# Fitting a nanobody to an MGMT family protein

The nanobody covers a surface of its target, an MGMT family protein, that is made mostly of loops: the N-terminal segment, a short histidine-bearing turn, and a long loop that runs into a helix. Aromatic rings and prolines lie among charged side chains here, with backbone groups available for hydrogen bonds.

Target sequence: MAGNRFYPACSTAVLDIAGQRLRVAWTHAGICAVEQESLGARRAMARRLQMDLTDATAPSSLRRALSTASRGRADDFPLDLSWARDFEREVLAAAREIPYGQTRSYSWLARAARRPLAVRAAASVMARNPLWLLVPCHRVIYADGRVGPYGSSGQRRKRELLAREGVHLKAPRAASRKRSYARPRTTPR

Starting nanobody: QVQLQESGGGLVQPGGSLRLSCAASGFTFSSNWMYWVRQAPEKGLEWVSTIPAKSNKAYYKDSVKGRFTVSRDNAKNTLYLQMNSLKPEDAAQYYCATIGQRGRGRHYRGQGTQVTVSS

This is the structural model for those sequences.
């Protein structure tokens, strides 16, 4: 059936949203990726999506969706996640539902994606999140409240975003590690 | 094999209504996002509406919001588009579509159904 399958054109543009220059890719089905613009970002995005990108003017509805998301508000603009495997889609969709000012654990995320044992895989999806602003990966943390090891700039950025939302995490910079002398431990959450 | 077949198009006057249907087979309909796109002469393919598999929320192009309603009946494997207050600029070939379950950017659509709006 020649008319059954198609590969929609994937468009790209750089938008100025809340003082940030963002590289965005989209099809007529929705947004595929949003990342901070930088040298080489366009090529890296095309490789990640496994799509050819064509420069185009972003629709006004798309710009509005990113502006809404930049203010921390829930955004319902359609996503085109056809580039992603099923588990990645489920993880990204679940993370998108985490409300402003709340956090969830990586184990919660794996359960919400219907693969409760796949906690490391869910964390990997969050670390590679190509949908900045639209999927709030900063709201996913360890069950004990730690941010997690996404590099120093990633941890700092994640804490900054959470603080803006009124979520204050423990400072993990302390060099000392508390030694437990036969004290009982309480599992968070 | 994914199959999509649109129906319900026709000729209406401005302000009229039509209900499009899309019969789906060859995939797990209830697990797939479904969407409508349209193509007018001398124009490219244009997104109209999306209804997610898991979300209860439908999405619309701004110019049709409030006039069009997308819905789905998972028991009948059917997607619908109720179009009210039709305008001449809505005249187009309408396609239902879905995103392929494997990556690589693949989508599927039917042959479409024609909507004509004449004064």
């Amino acid at each position: 059936m020649a008319g059954n399958r198609f590969y929609p054109a994937c468009s790209t543009a750089v938008l100025d949203i809340a003082g940030q220059r963002l590289r965005v890719a989209w099809t007529h089905a929705g947004i595929c990726a949003v990342e901070q613009e930088s040298l080489g970002a366009r090529r890296a995005m095309a490789r990640r999506l496994q799509m050819d990108l064509t420069d185009a003017t972003a629709p006004s509805s798309l710009r509005r969706a990113l502006s809404t998301a930049s203010r921390g508000r829930a955004d319902d603009f359609p996503l085109d996640l056809s580039w992603a495997r099923d588990f990645e889609r489920e993880v990204l969709a679940a993370a998108r539902e985490i409300p402003y000012g709340q956090t969830r654990s990586y184990s919660w995320l794996a359960r919400a994606a219907r693969r409760p044992l796949a906690v490391r895989a869910a964390a990997s999806v969050m670390a590679r999140n190509p949908l900045w602003l639209l999927v709030p990966c900063h709201r996913v943390i360890y069950a004990d409240g730690r941010v997690g090891p996404y590099g120093s700039s990633g941890q700092r950025r994640k804490r900054e975003l959470l603080a803006r939302e009124g979520v204050h995490l423990k400072a993990p910079r302390a060099a000392s590690r508390k030694r437990s002398y036969a004290r009982p431990r309480t599992t968070p959450r | 094999q994914v199959q999509l077949q649109e129906s319900g198009g026709g000729l209406v006057q401005p302000g009229g209504s039509l209900r499009l249907s899309c019969a789906a087979s060859g995939f797990t309909f209830s697990s797939n996002w479904m969407y409508w796109v349209r193509q007018a002469p001398e124009k490219g393919l244009e997104w109209v509406s999306t209804i997610p598999a898991k979300s209860n929320k439908a999405y619309y192009k701004d110019s049709v919001k409030g006039r069009f309603t997308v819905s789905r009946d998972n028991a009948k494997n059917t997607l619908y588009l109720q179009m009210n207050s039709l305008k001449p600029e809505d005249a187009a070939q309408y396609y239902c579509a879905t995103i392929g379950q494997r990556g690589r950017g693949r989508h599927y659509r039917g042959q479409g159904t024609q909507v004509t709006v004449s004064s």

At the start, the binder's framework residues V37, L45 and W47 gather around target H28, while CDR2 meets target D76 through P78. CDR3 and the framework just after it pair with the target backbone at F6 and N4, and CDR3 also reaches target D80, S82 and R89. All structures and binding effects here are computed, and experiments would be needed to confirm them.

## 1. G103→P

Proline at this CDR3 position leaves predicted affinity about the same. The glycine only grazes target S82, W83, A84 and R89, and the proline makes no lasting contact. Restricting the backbone here seems to offer little, so the starting design stays.

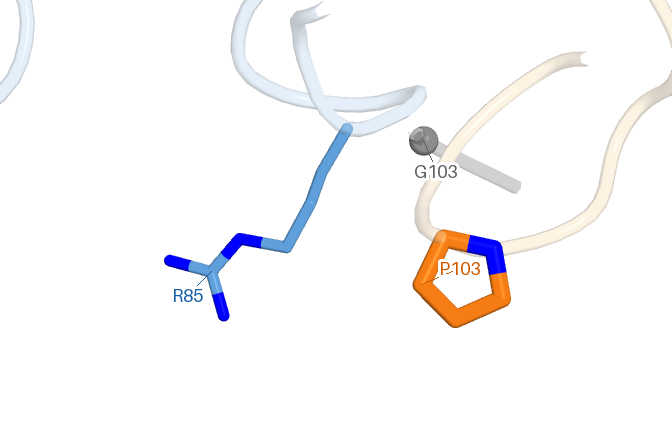
G103→P near target R85, with the old binder laid onto the new pose, the old side chain in gray, the new one in orange and the target residue in blue. These views use one predicted model apiece and draw its polar contacts as dashes; the text counts only contacts that most of the models share.

## 2. H107→Y

With tyrosine at this CDR3 position, the design ranks better. Like the histidine, it pairs backbone to backbone with target F6, rests against F6 and P8, and hydrogen-bonds to D80. It also reaches target S82, which suggests that the larger ring better fills the space between the N-terminal segment and the long loop.

Elsewhere, binder Q101 gains a backbone hydrogen bond with target D86, while binder V2 loses its bond to target N4. Y107 is carried forward.

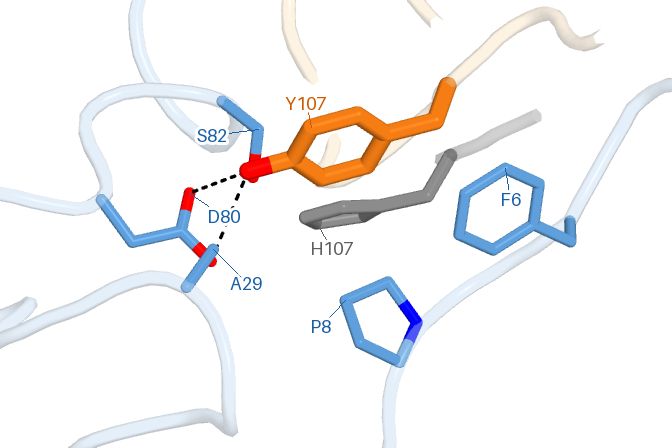
H107→Y among target F6, P8, A29, D80 and S82.

## 3. G103→P

The same proline change, now alongside Y107, makes no appreciable difference to the ranking. Again the glycine's faint contacts disappear. Backbone hydrogen bonds from binder Q101 to target D86 and from binder R104 to target S82 also go, and the contacts do not explain why that costs so little. Glycine stays.

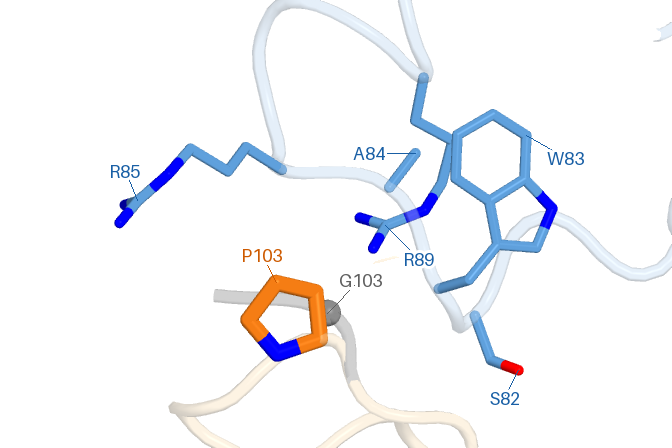
G103→P beside target S82, W83, A84, R85 and R89.

## 4. Y107→D

Aspartate here is expected to hurt badly. The binder can no longer be placed reliably, so the explanation has to come from the old contacts. The change removes the ring that lies against target F6 and P8 and would put a negative charge near target D80. Both probably count against it, and Y107 remains.

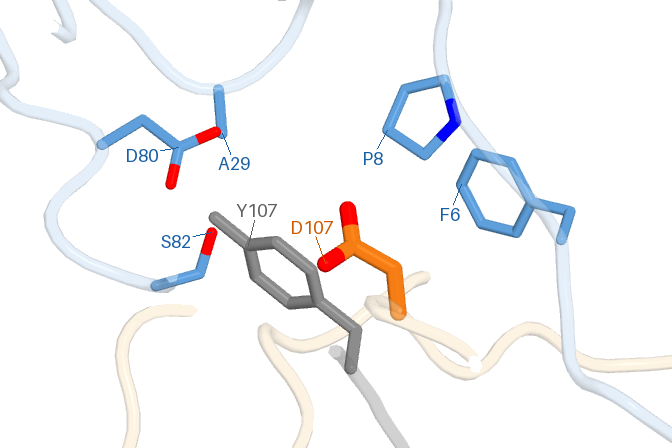
Y107→D with target F6, P8, A29, D80 and S82.

## 5. Y107→F

Predicted affinity is lower with phenylalanine. It preserves the backbone pairing with target F6 and the ring contacts with F6, P8 and S82, but has no hydroxyl to bond to D80. Binder Q101 also loses its hold on target D86.

Histidine and tyrosine both offer a ring and a hydrogen-bond donor, and the likely reading is that this site uses both. The ring alone costs less than aspartate does, but tyrosine is kept.

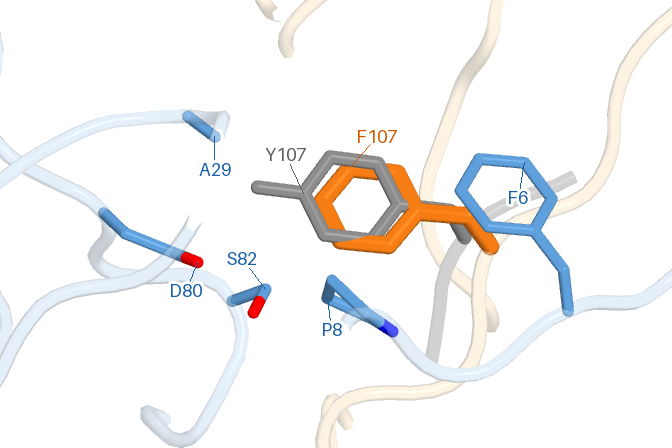
Y107→F amid target F6, P8, A29, D80 and S82.

## 6. G100→K

Lysine at this CDR3 position ranks far worse and is dropped. The glycine hydrogen-bonds through its backbone to target R89, whereas the variant has no dependable binding arrangement. A long, positive side chain may be hard to accommodate so near an arginine, or it may disturb the shape of the loop.

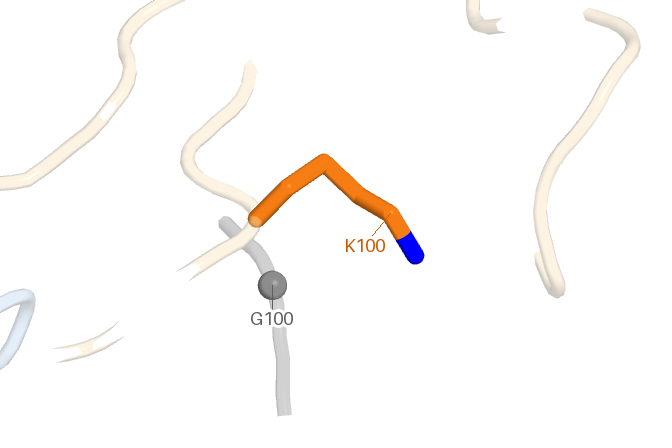
G100→K, with no target residue close enough to be drawn.

## 7. G100→N/G105→S/Y107→F

Together, these CDR3 changes are expected to hurt severely. The binder's position becomes uncertain. Beforehand, the backbones of G100 and G105 bond to target R89 and S82, respectively, and Y107 bonds to target D80. Phenylalanine alone carries a smaller penalty, so replacing one or both glycines probably adds to the damage. None of the changes is kept.

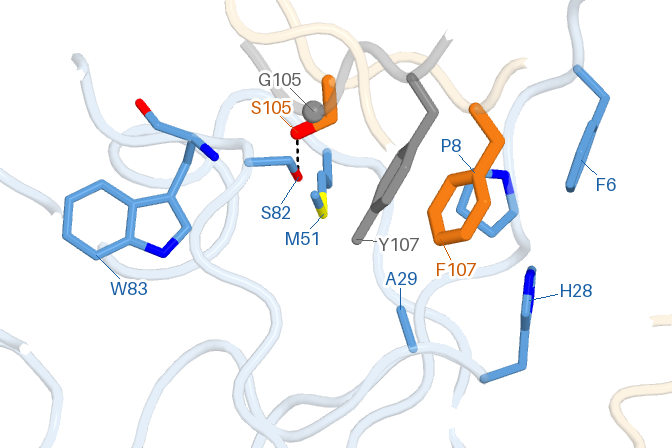
Y107→F and G105→S with target F6, P8, H28, A29, M51, S82 and W83.

## 8. K54→M/K57→A/Q101→D

This design ranks worse than the best so far. In CDR2, methionine removes the positive charge of K54 from beside target R114 and touches E90 and R114, but gives up a hydrogen bond to the target backbone at A112. Shortening binder K57 loses its contact with target D76. In CDR3, D101 no longer engages target D86, perhaps because the two acids repel.

A new salt bridge between binder K65 and target D76 apparently does not make up the difference. The loss cannot be assigned to one change, and the set is discarded.

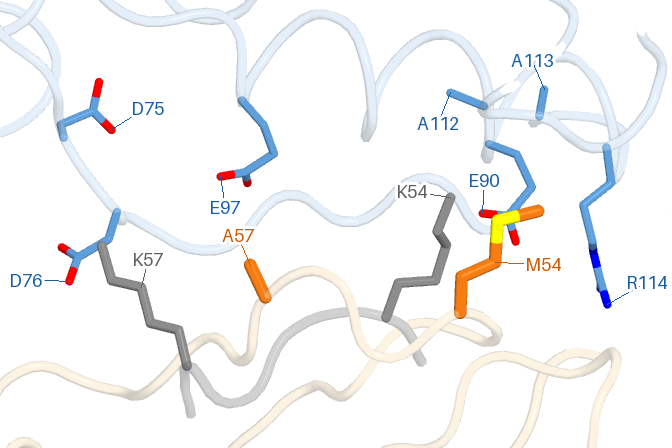
K54→M and K57→A with target residues including D76, E90, E97, A112 and R114.

## 9. G105→L

Predicted affinity is much lower with leucine at this CDR3 position. The glycine pairs backbone to backbone with target S82, and the variant yields no trustworthy placement. That close approach may leave no room for a side chain, or may need a backbone conformation that glycine adopts most easily. G105 is retained.

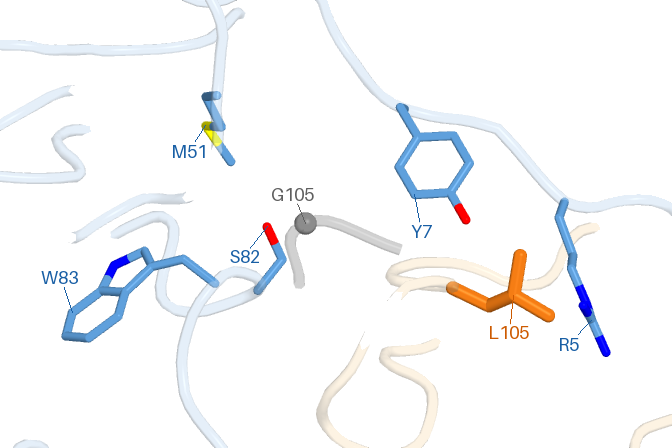
G105→L, with the variant laid onto the earlier design's pose, near target R5, Y7, M51, S82 and W83.

## 10. T50→D/Y59→R/Y108→L

The combination ranks far worse and is set aside. With no reliable model of the new complex, only the old contacts offer clues. In CDR2, T50 just brushes target A29, while Y59 lies across target D76, F77 and P78. In CDR3, Y108 rests against target R5. Losing the aromatic surfaces could be costly, as could partly burying an acid at binder position 50, but these effects cannot be separated.

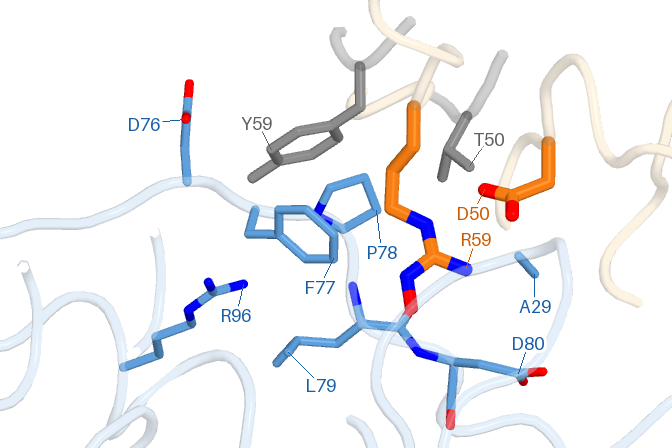
Y59→R and T50→D with target residues including A29, D76, F77 and P78.

## 11. W33→A

Trimming this CDR1 tryptophan to alanine is expected to help. Its contact with target A93 disappears, and the alanine finds no steady partner, but the binder shifts on the target. Binder Y35 now meets target H28 and A29, and binder V37 also meets H28. In exchange, binder W47 leaves target A29 and P78, and binder K57 leaves target D76.

The bulky indole may have been preventing a better seating around the H28 turn. A33 joins Y107 in the best design so far.

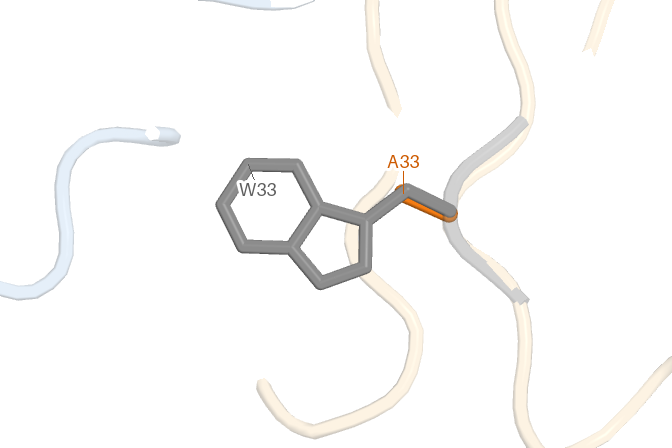
W33→A, with the old binder laid onto the new pose and no target residue near enough to be drawn.

## 12. Q101→T/G105→S/Y107→F

With these CDR3 changes, predicted affinity is far lower. No convincing arrangement emerges for the complex. In the best design so far, Q101 only skims target R89, but the G105 backbone bonds to target R5 and S82, and the Y107 side chain bonds to target D80 and S82.

This design shares G105→S/Y107→F with design 7, which casts suspicion on that pair without isolating the serine or clearing the threonine. The changes are not adopted.

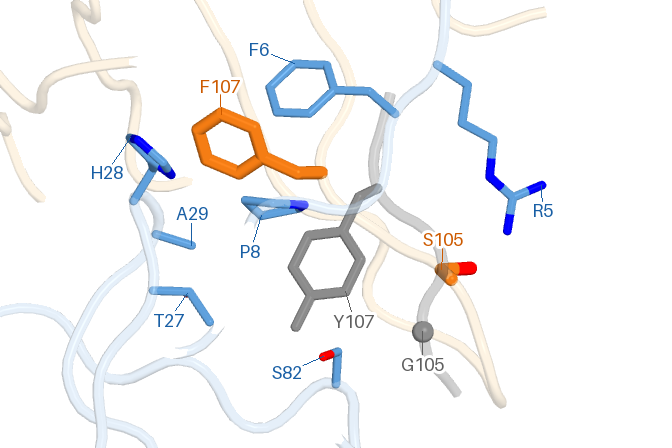
Y107→F and G105→S beside target R5, F6, P8, T27, H28, A29 and S82.

## 13. G100→N

Asparagine on its own ranks far worse. In the shifted binder, neither glycine nor asparagine at this position holds a steady contact with the target, so the effect appears to travel along CDR3. Binder R102 loses a salt bridge to target D86, binder G103 loses a backbone hydrogen bond to the same residue, and binder R104 loses its bond to target Q50. A new bond from the binder's Q101 backbone to target R89 seems poor compensation, and this design is rejected.

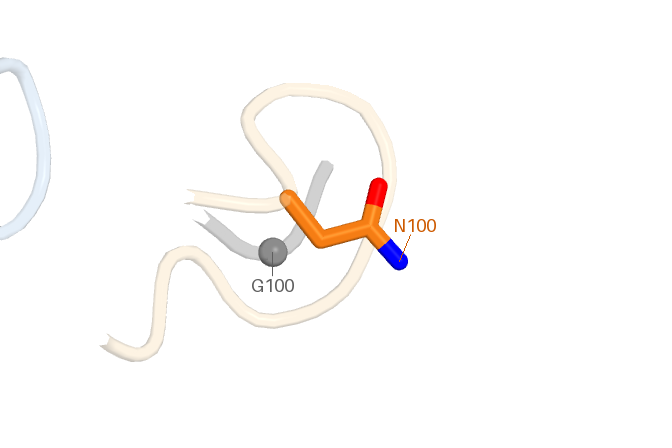
G100→N, with the old binder laid onto the new pose and no target residue within drawing distance.

## 14. P52→A/I99→T/G100→N

Predicted affinity is higher with this combination, which becomes the best design so far. N100 now hydrogen-bonds to the target backbone at L79, L81 and S82, and nestles against L81 and R89. An amide suits an exposed loop backbone because it can both donate and accept hydrogen bonds.

Next to it, T99 keeps the contact that isoleucine made with target A29. In CDR2, A52 sits against target D76, whereas the proline only grazed target P78. Binder A33 gains contact with target P78 and binder K54 forms a salt bridge with target E97, although binder W47 loses a hydrogen bond to target H28.

The same asparagine fares badly alone, so its effect depends on its companions. A smaller neighbor at 99, a more flexible CDR2, or both may let it reach the target loop. The credit belongs to the set.

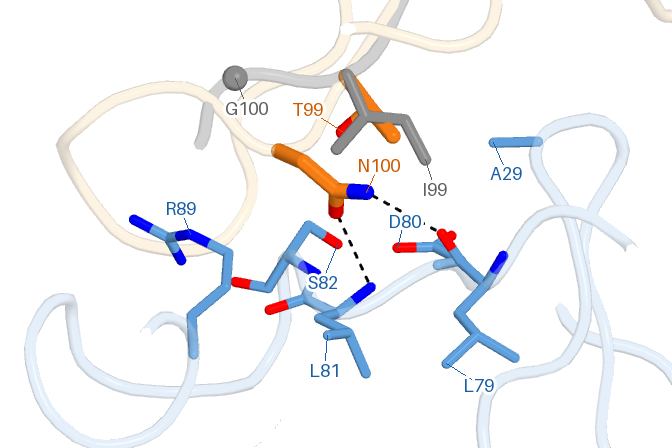
G100→N and I99→T, with the old binder laid onto the new pose, among target A29, L79, D80, L81, S82 and R89.

## 15. A33→G

Going on to glycine in CDR1 is expected to hurt. Without the methyl group, the contact with target P78 is lost, and binder N100 no longer rests against target L81. Alanine seems small enough to allow this seating while still offering a nonpolar surface, and glycine may also loosen the backbone. A33 stays.

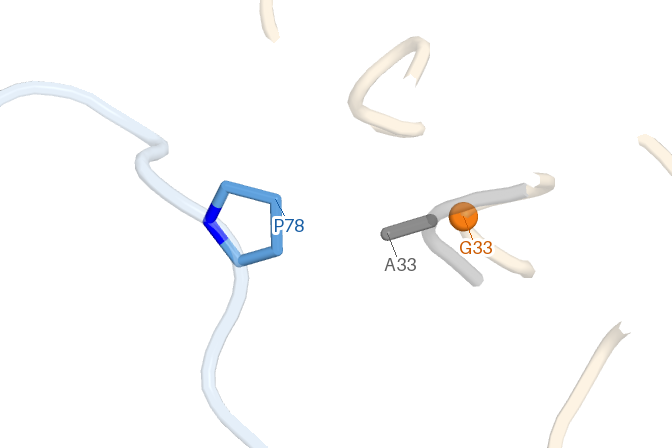
A33→G next to target P78.

## 16. S55→T

Threonine at this CDR2 position ranks far worse. The serine fits closely against target D76 and hydrogen-bonds to it through both backbone and side chain, while threonine hardly reaches it. Farther away, binder N100 loses its bonds to target L79 and S82 and its close fit against L81.

Threonine still has a hydroxyl, so the likely problem is its extra methyl, which may spoil the local geometry and displace the binder along the loop. Serine is kept.

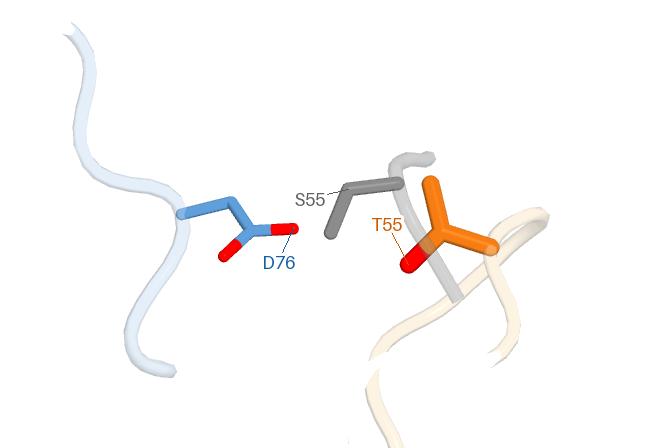
S55→T next to target D76.

## What this target wants from a binder

The best design overall is design 14, which carries W33→A/P52→A/I99→T/G100→N/H107→Y. It ranks far better than the start, and its interface is predicted with confidence.

Final nanobody: QVQLQESGGGLVQPGGSLRLSCAASGFTFSSNAMYWVRQAPEKGLEWVSTIAAKSNKAYYKDSVKGRFTVSRDNAKNTLYLQMNSLKPEDAAQYYCATTNQRGRGRYYRGQGTQVTVSS

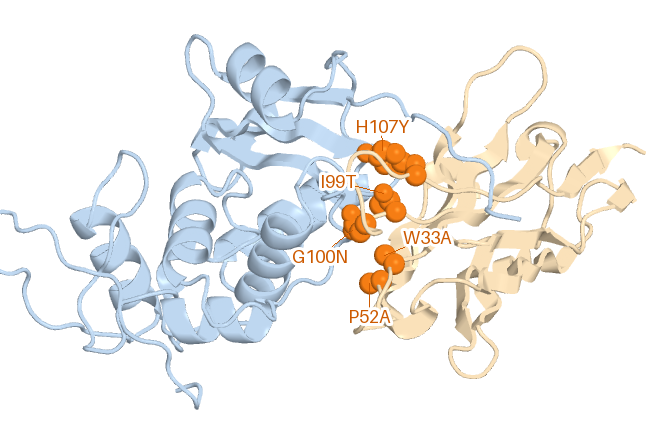
The whole final complex, with the target in pale blue, the binder in pale orange and side chains that differ from the start as orange spheres.

The predictions favor a CDR3 that bridges the target's N-terminal segment and long loop. Binder position 107 does best with tyrosine, whose ring lies against target F6 and P8 and whose hydroxyl bonds to D80 and S82. Glycine is favored at binder position 105, where the backbone pairs with target S82. Asparagine at binder position 100 can engage the backbone of the long loop, but is favored only in the design that also has A52 and T99.

Outside CDR3, the predictions favor a small nonpolar side chain at binder position 33, against target P78, and a small, unbranched hydrogen-bond donor at 55, against target D76. Binder Y35, V37, L45 and W47 surround target H28, binder Y59 covers target F77 and P78, and binder Y108 meets target R5. These largely aromatic and nonpolar contacts look worth preserving, though none is tested alone.

The changes predicted to be unfavorable are removing the ring or hydroxyl at binder position 107, adding bulk at 105, placing lysine or an unaccompanied asparagine at 100, branching the side chain at 55, and using either tryptophan or glycine at 33. Proline at 103 brings no expected gain. On this surface, even a methyl group added or removed can alter modelled contacts in another binder loop, so each change is best judged across the whole interface.